# Tuning a minibinder against an A9CJY8-like protein

Our target is an A9CJY8-like N-terminal domain-containing protein from Nocardioidaceae.

Here is its sequence, possibly a single domain: MSIEKYPETLAVVRLGPGAEVPGWAESSSVFAILATATETTLVCAARSVPTKSRHERPFTAYRVERGTPVPEGARVLSAFDRDWVLVPGADVERAEEEWRRSGQSVEPAVPTTPGEKQK

And here is our starting binder: MRALYRRARRRVARVLARLFPGYRPPPPEPDPNGNYVADLPPDRDGYPWRLTWTVTRDEDGEPIAVAIFERLPQ

Every structure and binding outcome we discuss is computed rather than measured.

## Trial 1

We begin with asparagine in place of binder Arg14 and glycine in place of Glu70. On the target, the arginine pairs with Glu20, while the glutamate contacts Tyr6, Arg63, Arg82 and Trp84.

Versus the starting design, this variant is probably an equally good binder, so we keep the original. Both positions lose their salt bridges, which suggests those bridges contribute little, or that new contacts elsewhere compensate.

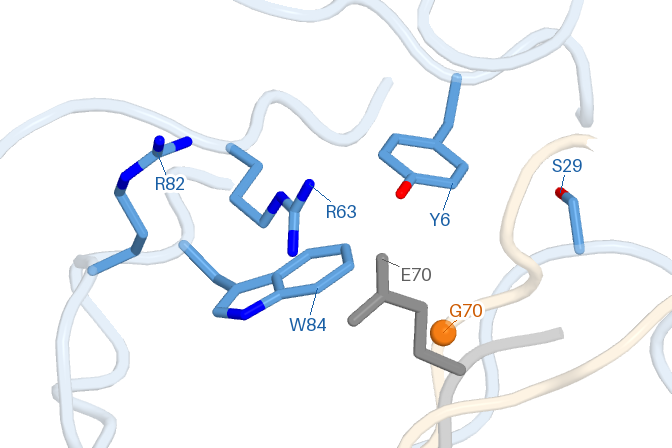
Glycine (orange) in place of Glu70 (gray), with target Tyr6, Arg63, Arg82 and Trp84 in blue. Only one of the repeated predictions is pictured each time, with dashes for its possible hydrogen bonds; only those that persist from model to model count as bonds in the text.

## Trial 2

Next comes tyrosine in place of Asn35, which touches target Phe80, and methionine in place of Ala67, whose backbone pairs with target Ile33.

The predicted outcome against the current lead is a wash, and neither mutation stays. The tyrosine adds a hydrogen bond to target Arg66 and the methionine leans on target Ile33, so extra contacts apparently need not help.

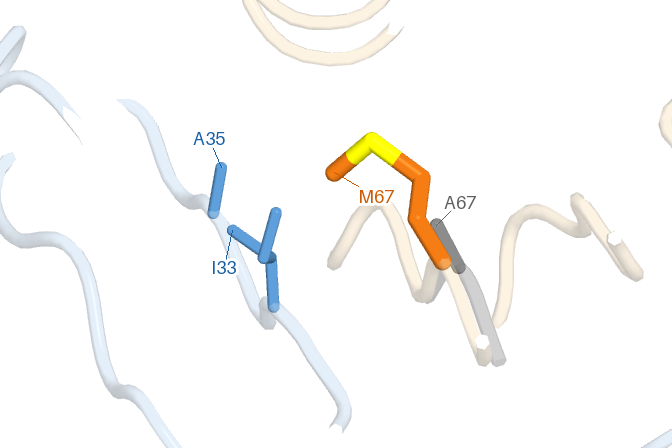
Methionine in place of Ala67, with target Ile33 and Ala35.

## Trial 3

Now the binder takes alanine in place of both Arg14 and Val66, which contact target Glu20 and Leu34, respectively.

Its modelled grip stays about as it was, and we keep the current lead. Both contacts largely vanish, so once again the Arg14 salt bridge looks dispensable.

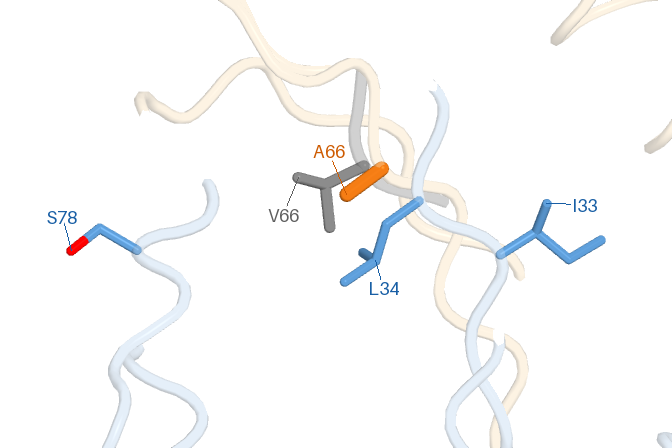
Alanine in place of Val66, with target Ile33, Leu34 and Ser78.

## Trial 4

Consider glutamate in place of Val66, beside target Leu34, and leucine in place of Ile68, which meets target Ala79 and Trp84.

With these mutations, the binder is predicted to bind more avidly, and it becomes the current lead. Glu66 keeps target Leu34, reaches Leu77 and hydrogen-bonds to the Ser78 backbone. Leu68 settles against target Val30, Leu77 and Ala79. Longer reach and different branching may suit this largely nonpolar patch, though we cannot divide the credit.

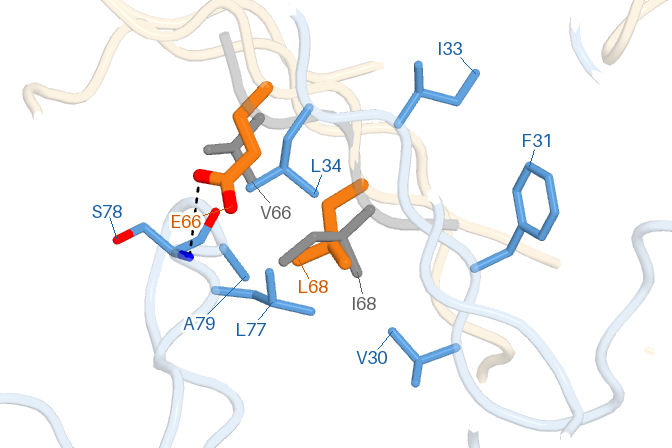
Glutamate in place of Val66 and leucine in place of Ile68, with target Val30, Leu34, Leu77, Ser78 and Ala79.

## Trial 5

On the binder's helix we put methionine in place of Arg11, which contacts target Gly18, Ala19, Glu20 and Thr40. We also revisit methionine in place of Ala67, opposite target Ile33.

Versus the current lead, this variant is predicted to be the stronger binder, and both mutations stay. The arginine's hydrogen bonds go, and both methionines rest on target Ile33. Since Met67 brought no gain alongside Tyr35, the benefit may come from Met11, or from the pair burying that hydrophobic side chain together.

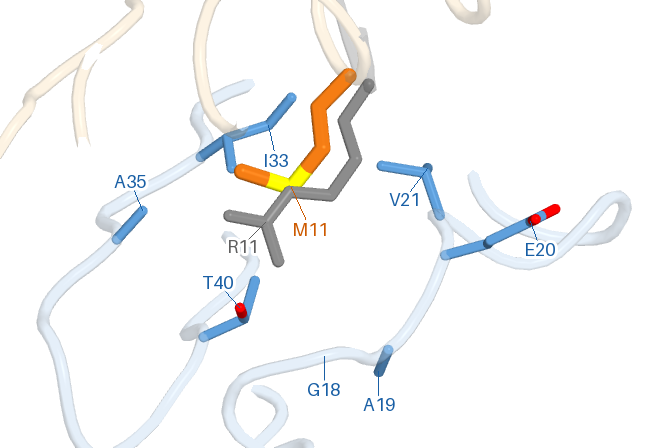
Methionine in place of Arg11, with target Gly18, Ala19, Ile33 and Thr40.

## Trial 6

Here we have alanine in place of Arg18, which hydrogen-bonds to the target backbone at Pro22, Gly23 and Ala25, and lysine in place of Tyr47, which has no lasting target contact.

The computed outcome, relative to the current lead, is a loss, so we drop both. Neither new residue engages the target. The likely cost is releasing the target loop that arginine's long, hydrogen-donating side chain can reach.

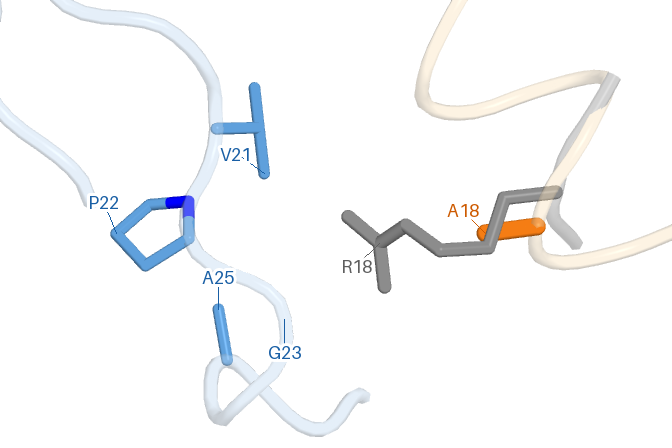
Alanine in place of Arg18, with target Pro22, Gly23 and Ala25.

## Trial 7

The binder now receives phenylalanine in place of Tyr36, which makes no stable target contact, and valine in place of Ala65, whose backbone pairs with target Ala35.

Its predicted grip tightens, and this becomes the current lead. The contacts are unchanged and don't tell us why. Valine favors strands more than alanine does, so it might steady the pairing, but either mutation could be responsible.

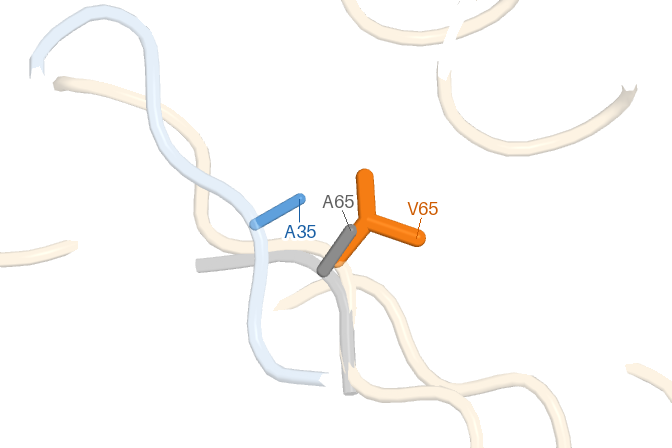
Valine in place of Ala65, with target Ala35.

## Trial 8

What about methionine in place of Leu4, which lies against target Ala35 and Thr36, with lysine in place of Glu66, beside target Leu34?

With these, the binder is expected to bind far less avidly, and we keep neither. Met4 shifts toward target Ala37, Lys66 still touches target Leu34, and binder Arg7 and Arg18 lose hydrogen bonds to the target backbone. A displaced helix, the reversed charge or both could be to blame.

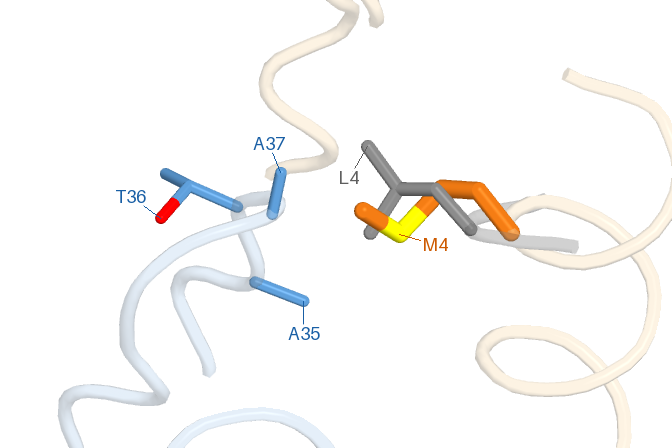
Methionine in place of Leu4, with target Ala35, Thr36 and Ala37.

## Trial 9

Starting from those same contacts, we try glutamate in place of Leu4 and aspartate in place of Glu66.

Versus the current lead, this variant is modelled as the weaker binder and is set aside. Asp66 retains target Leu34, but Glu4 finds no partner, and binder Arg7 lets go of target Pro17 and Thr36. A charge probably suits leucine's niche poorly, though the shorter aspartate may also matter.

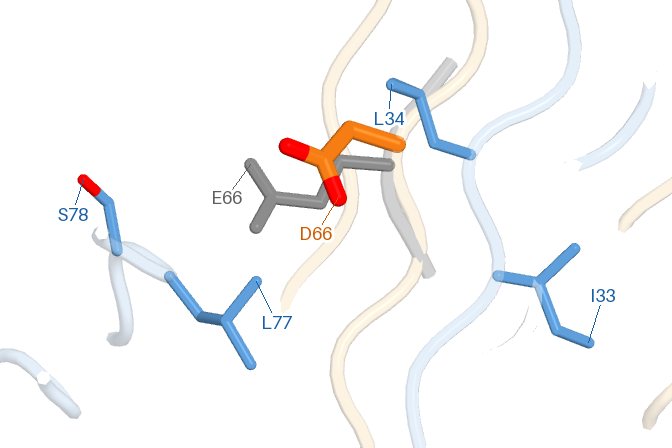
Aspartate in place of Glu66, with target Leu34, Leu77 and Ser78.

## Trial 10

Next is leucine in place of Val37, which touches target Phe80, and asparagine in place of Glu62, which has no regular target partner.

Compared with the current lead, the predicted result is a loss, so neither stays. Leu37 keeps target Phe80 and Asn62 reaches target Ala37, but binder Leu4 loses its footing. Perhaps the new arrangement unsettles the start of the helix.

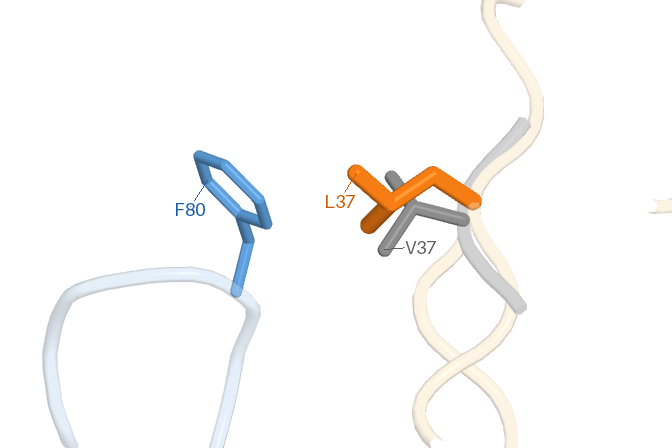
Leucine in place of Val37, with target Phe80.

## Trial 11

We alter the binder with threonine in place of Leu4, over target Ala35 and Thr36, and tryptophan in place of Val37, against target Phe80.

Its computed grip loosens sharply, and the current lead stands. Both new residues keep those partners, but binder Arg18, Trp49 and Arg71 lose some packing. Threonine may be too small and polar, or tryptophan too bulky.

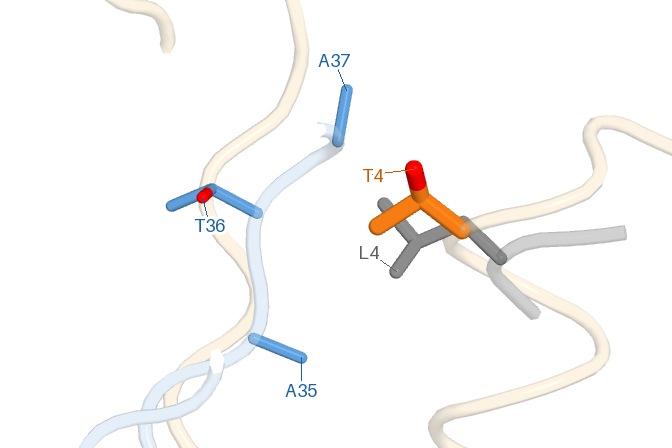
Threonine in place of Leu4, with target Ala35, Thr36 and Ala37.

## Trial 12

Now take alanine in place of Val15, which nestles against target Val21 and Phe31, and asparagine in place of binder Asp31, a loop residue without steady target contact.

The predictions have this binder holding on far less avidly, so we discard it. Ala15 only grazes target Ile33, and Asn31 stays unengaged. Shrinking the valine plausibly leaves a hydrophobic gap.

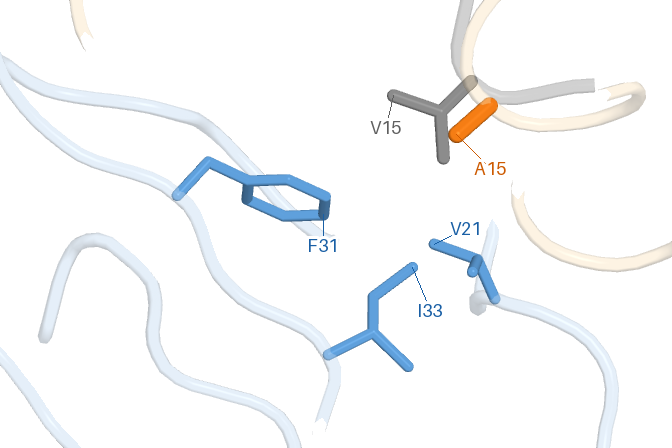
Alanine in place of Val15, with target Val21, Phe31 and Ile33.

## Trial 13

We put arginine back in place of Met11, which now covers target Val21 and Ile33, and add lysine in place of Asn35, currently clear of the target.

Versus the current lead, this is predicted to be a much weaker binder, and we drop it. Arg11 hydrogen-bonds to target Ala19 and Thr40 but abandons the hydrophobic pair, while binder Arg7 loses target Pro17 and Thr36. Lys35 also sits near target Arg66, so repulsion may add to the cost.

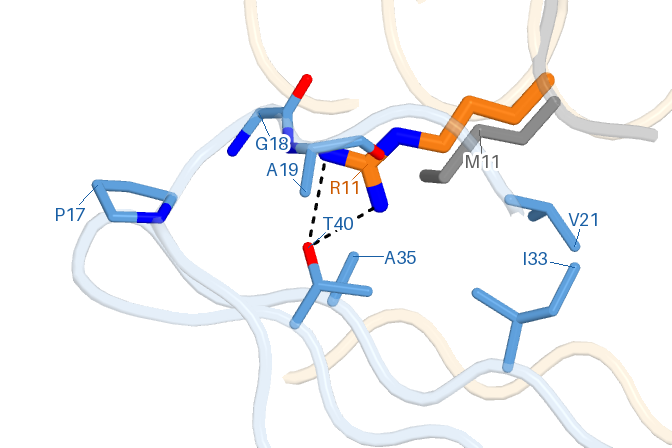
Arginine in place of Met11, with target Pro17, Ala19, Val21, Ile33 and Thr40.

## Trial 14

Again we have arginine in place of Met11, over target Val21 and Ile33, this time with asparagine in place of the binder's unengaged Asp31.

The modelled outcome against the current lead is a large loss, and neither is kept. Arg11 finds the same polar partners and Arg7 loses the same contacts, so the damage apparently doesn't require Lys35.

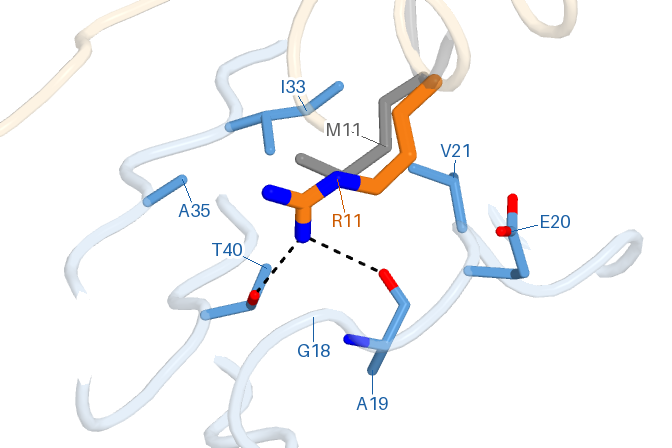
Arginine in place of Met11, with target Gly18, Ala19, Val21, Ile33 and Thr40.

## Trial 15

The binder once more gets arginine in place of Met11 at that hydrophobic pair, now with alanine in place of Val65, the backbone partner of target Ala35.

Its predicted grip slackens greatly, so the current lead stays. Ala65 preserves the pairing, while Arg11 again turns toward target Gly18 and Thr40. Arginine is never tested alone, but three large losses with different companions make it the likely cause.

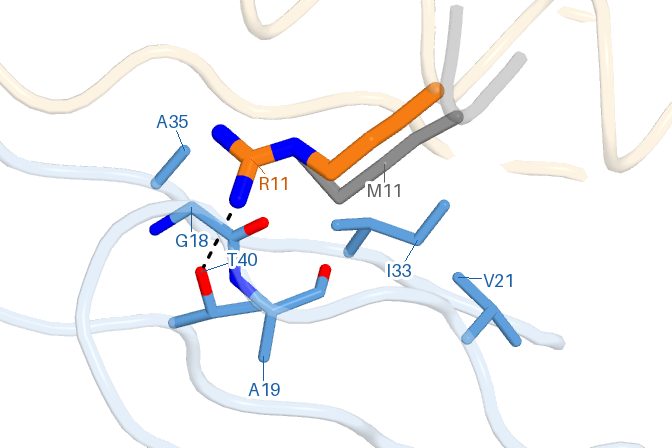
Arginine in place of Met11, with target Gly18, Val21, Ile33 and Thr40.

## Trial 16

Here is tryptophan in place of Val15, against target Val21 and Phe31, and leucine in place of Arg18, which bonds to the target backbone at Gly23 and Ala25.

With this pair, the binder is expected to bind much less avidly, and we keep neither. Trp15 retains valine's partners, but Leu18 makes no lasting contact, and binder Met11 slips off target Val21. Crowding and lost hydrogen bonds may both contribute.

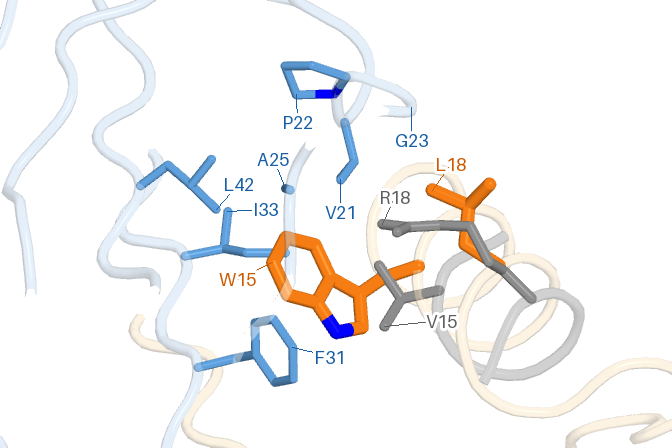
Tryptophan in place of Val15 and leucine in place of Arg18, with target Val21, Gly23, Ala25 and Phe31.

## What this target wants

Our best design comes from trial 7, carries Met11, Phe36, Val65, Glu66, Met67 and Leu68, and is predicted to bind far better than the start.

Its sequence is: MRALYRRARRMVARVLARLFPGYRPPPPEPDPNGNFVADLPPDRDGYPWRLTWTVTRDEDGEPIVEMLFERLPQ

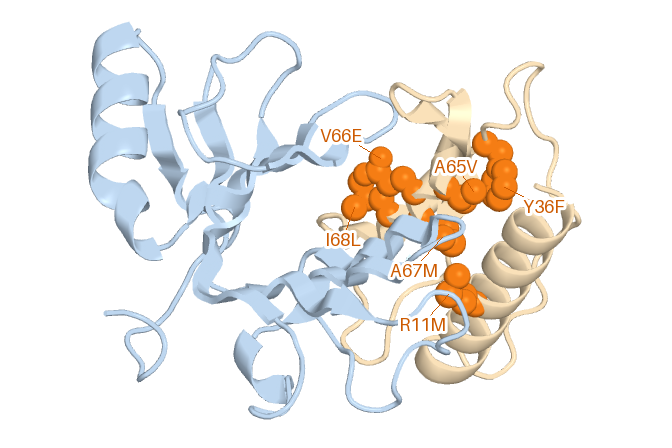
The final complex, with the target pale blue, the binder pale orange and mutated side chains as orange spheres.

The predictions favor a binder strand whose positions 65, 67, 69 and 71 pair with the target backbone at Ala35, Ile33, Phe31 and Ser29. Around it, they favor well-fitted hydrophobic side chains: methionines at 11 and 67 over target Ile33, valine at 15 against target Val21 and Phe31, leucines at 4 and 68, and valine at 37. Arginines at binder positions 7 and 18 appear to fasten the target's loop backbone, and glutamate suits position 66.

Because the mutations come in pairs, these individual preferences remain inferences. The salt bridges at binder positions 14 and 70 look expendable in the starting design. What the predictions discourage is stripping Arg18, replacing Leu4, resizing Val15 or Val37 and, most consistently, trading the hydrophobic packing of Met11 for arginine's hydrogen bonds.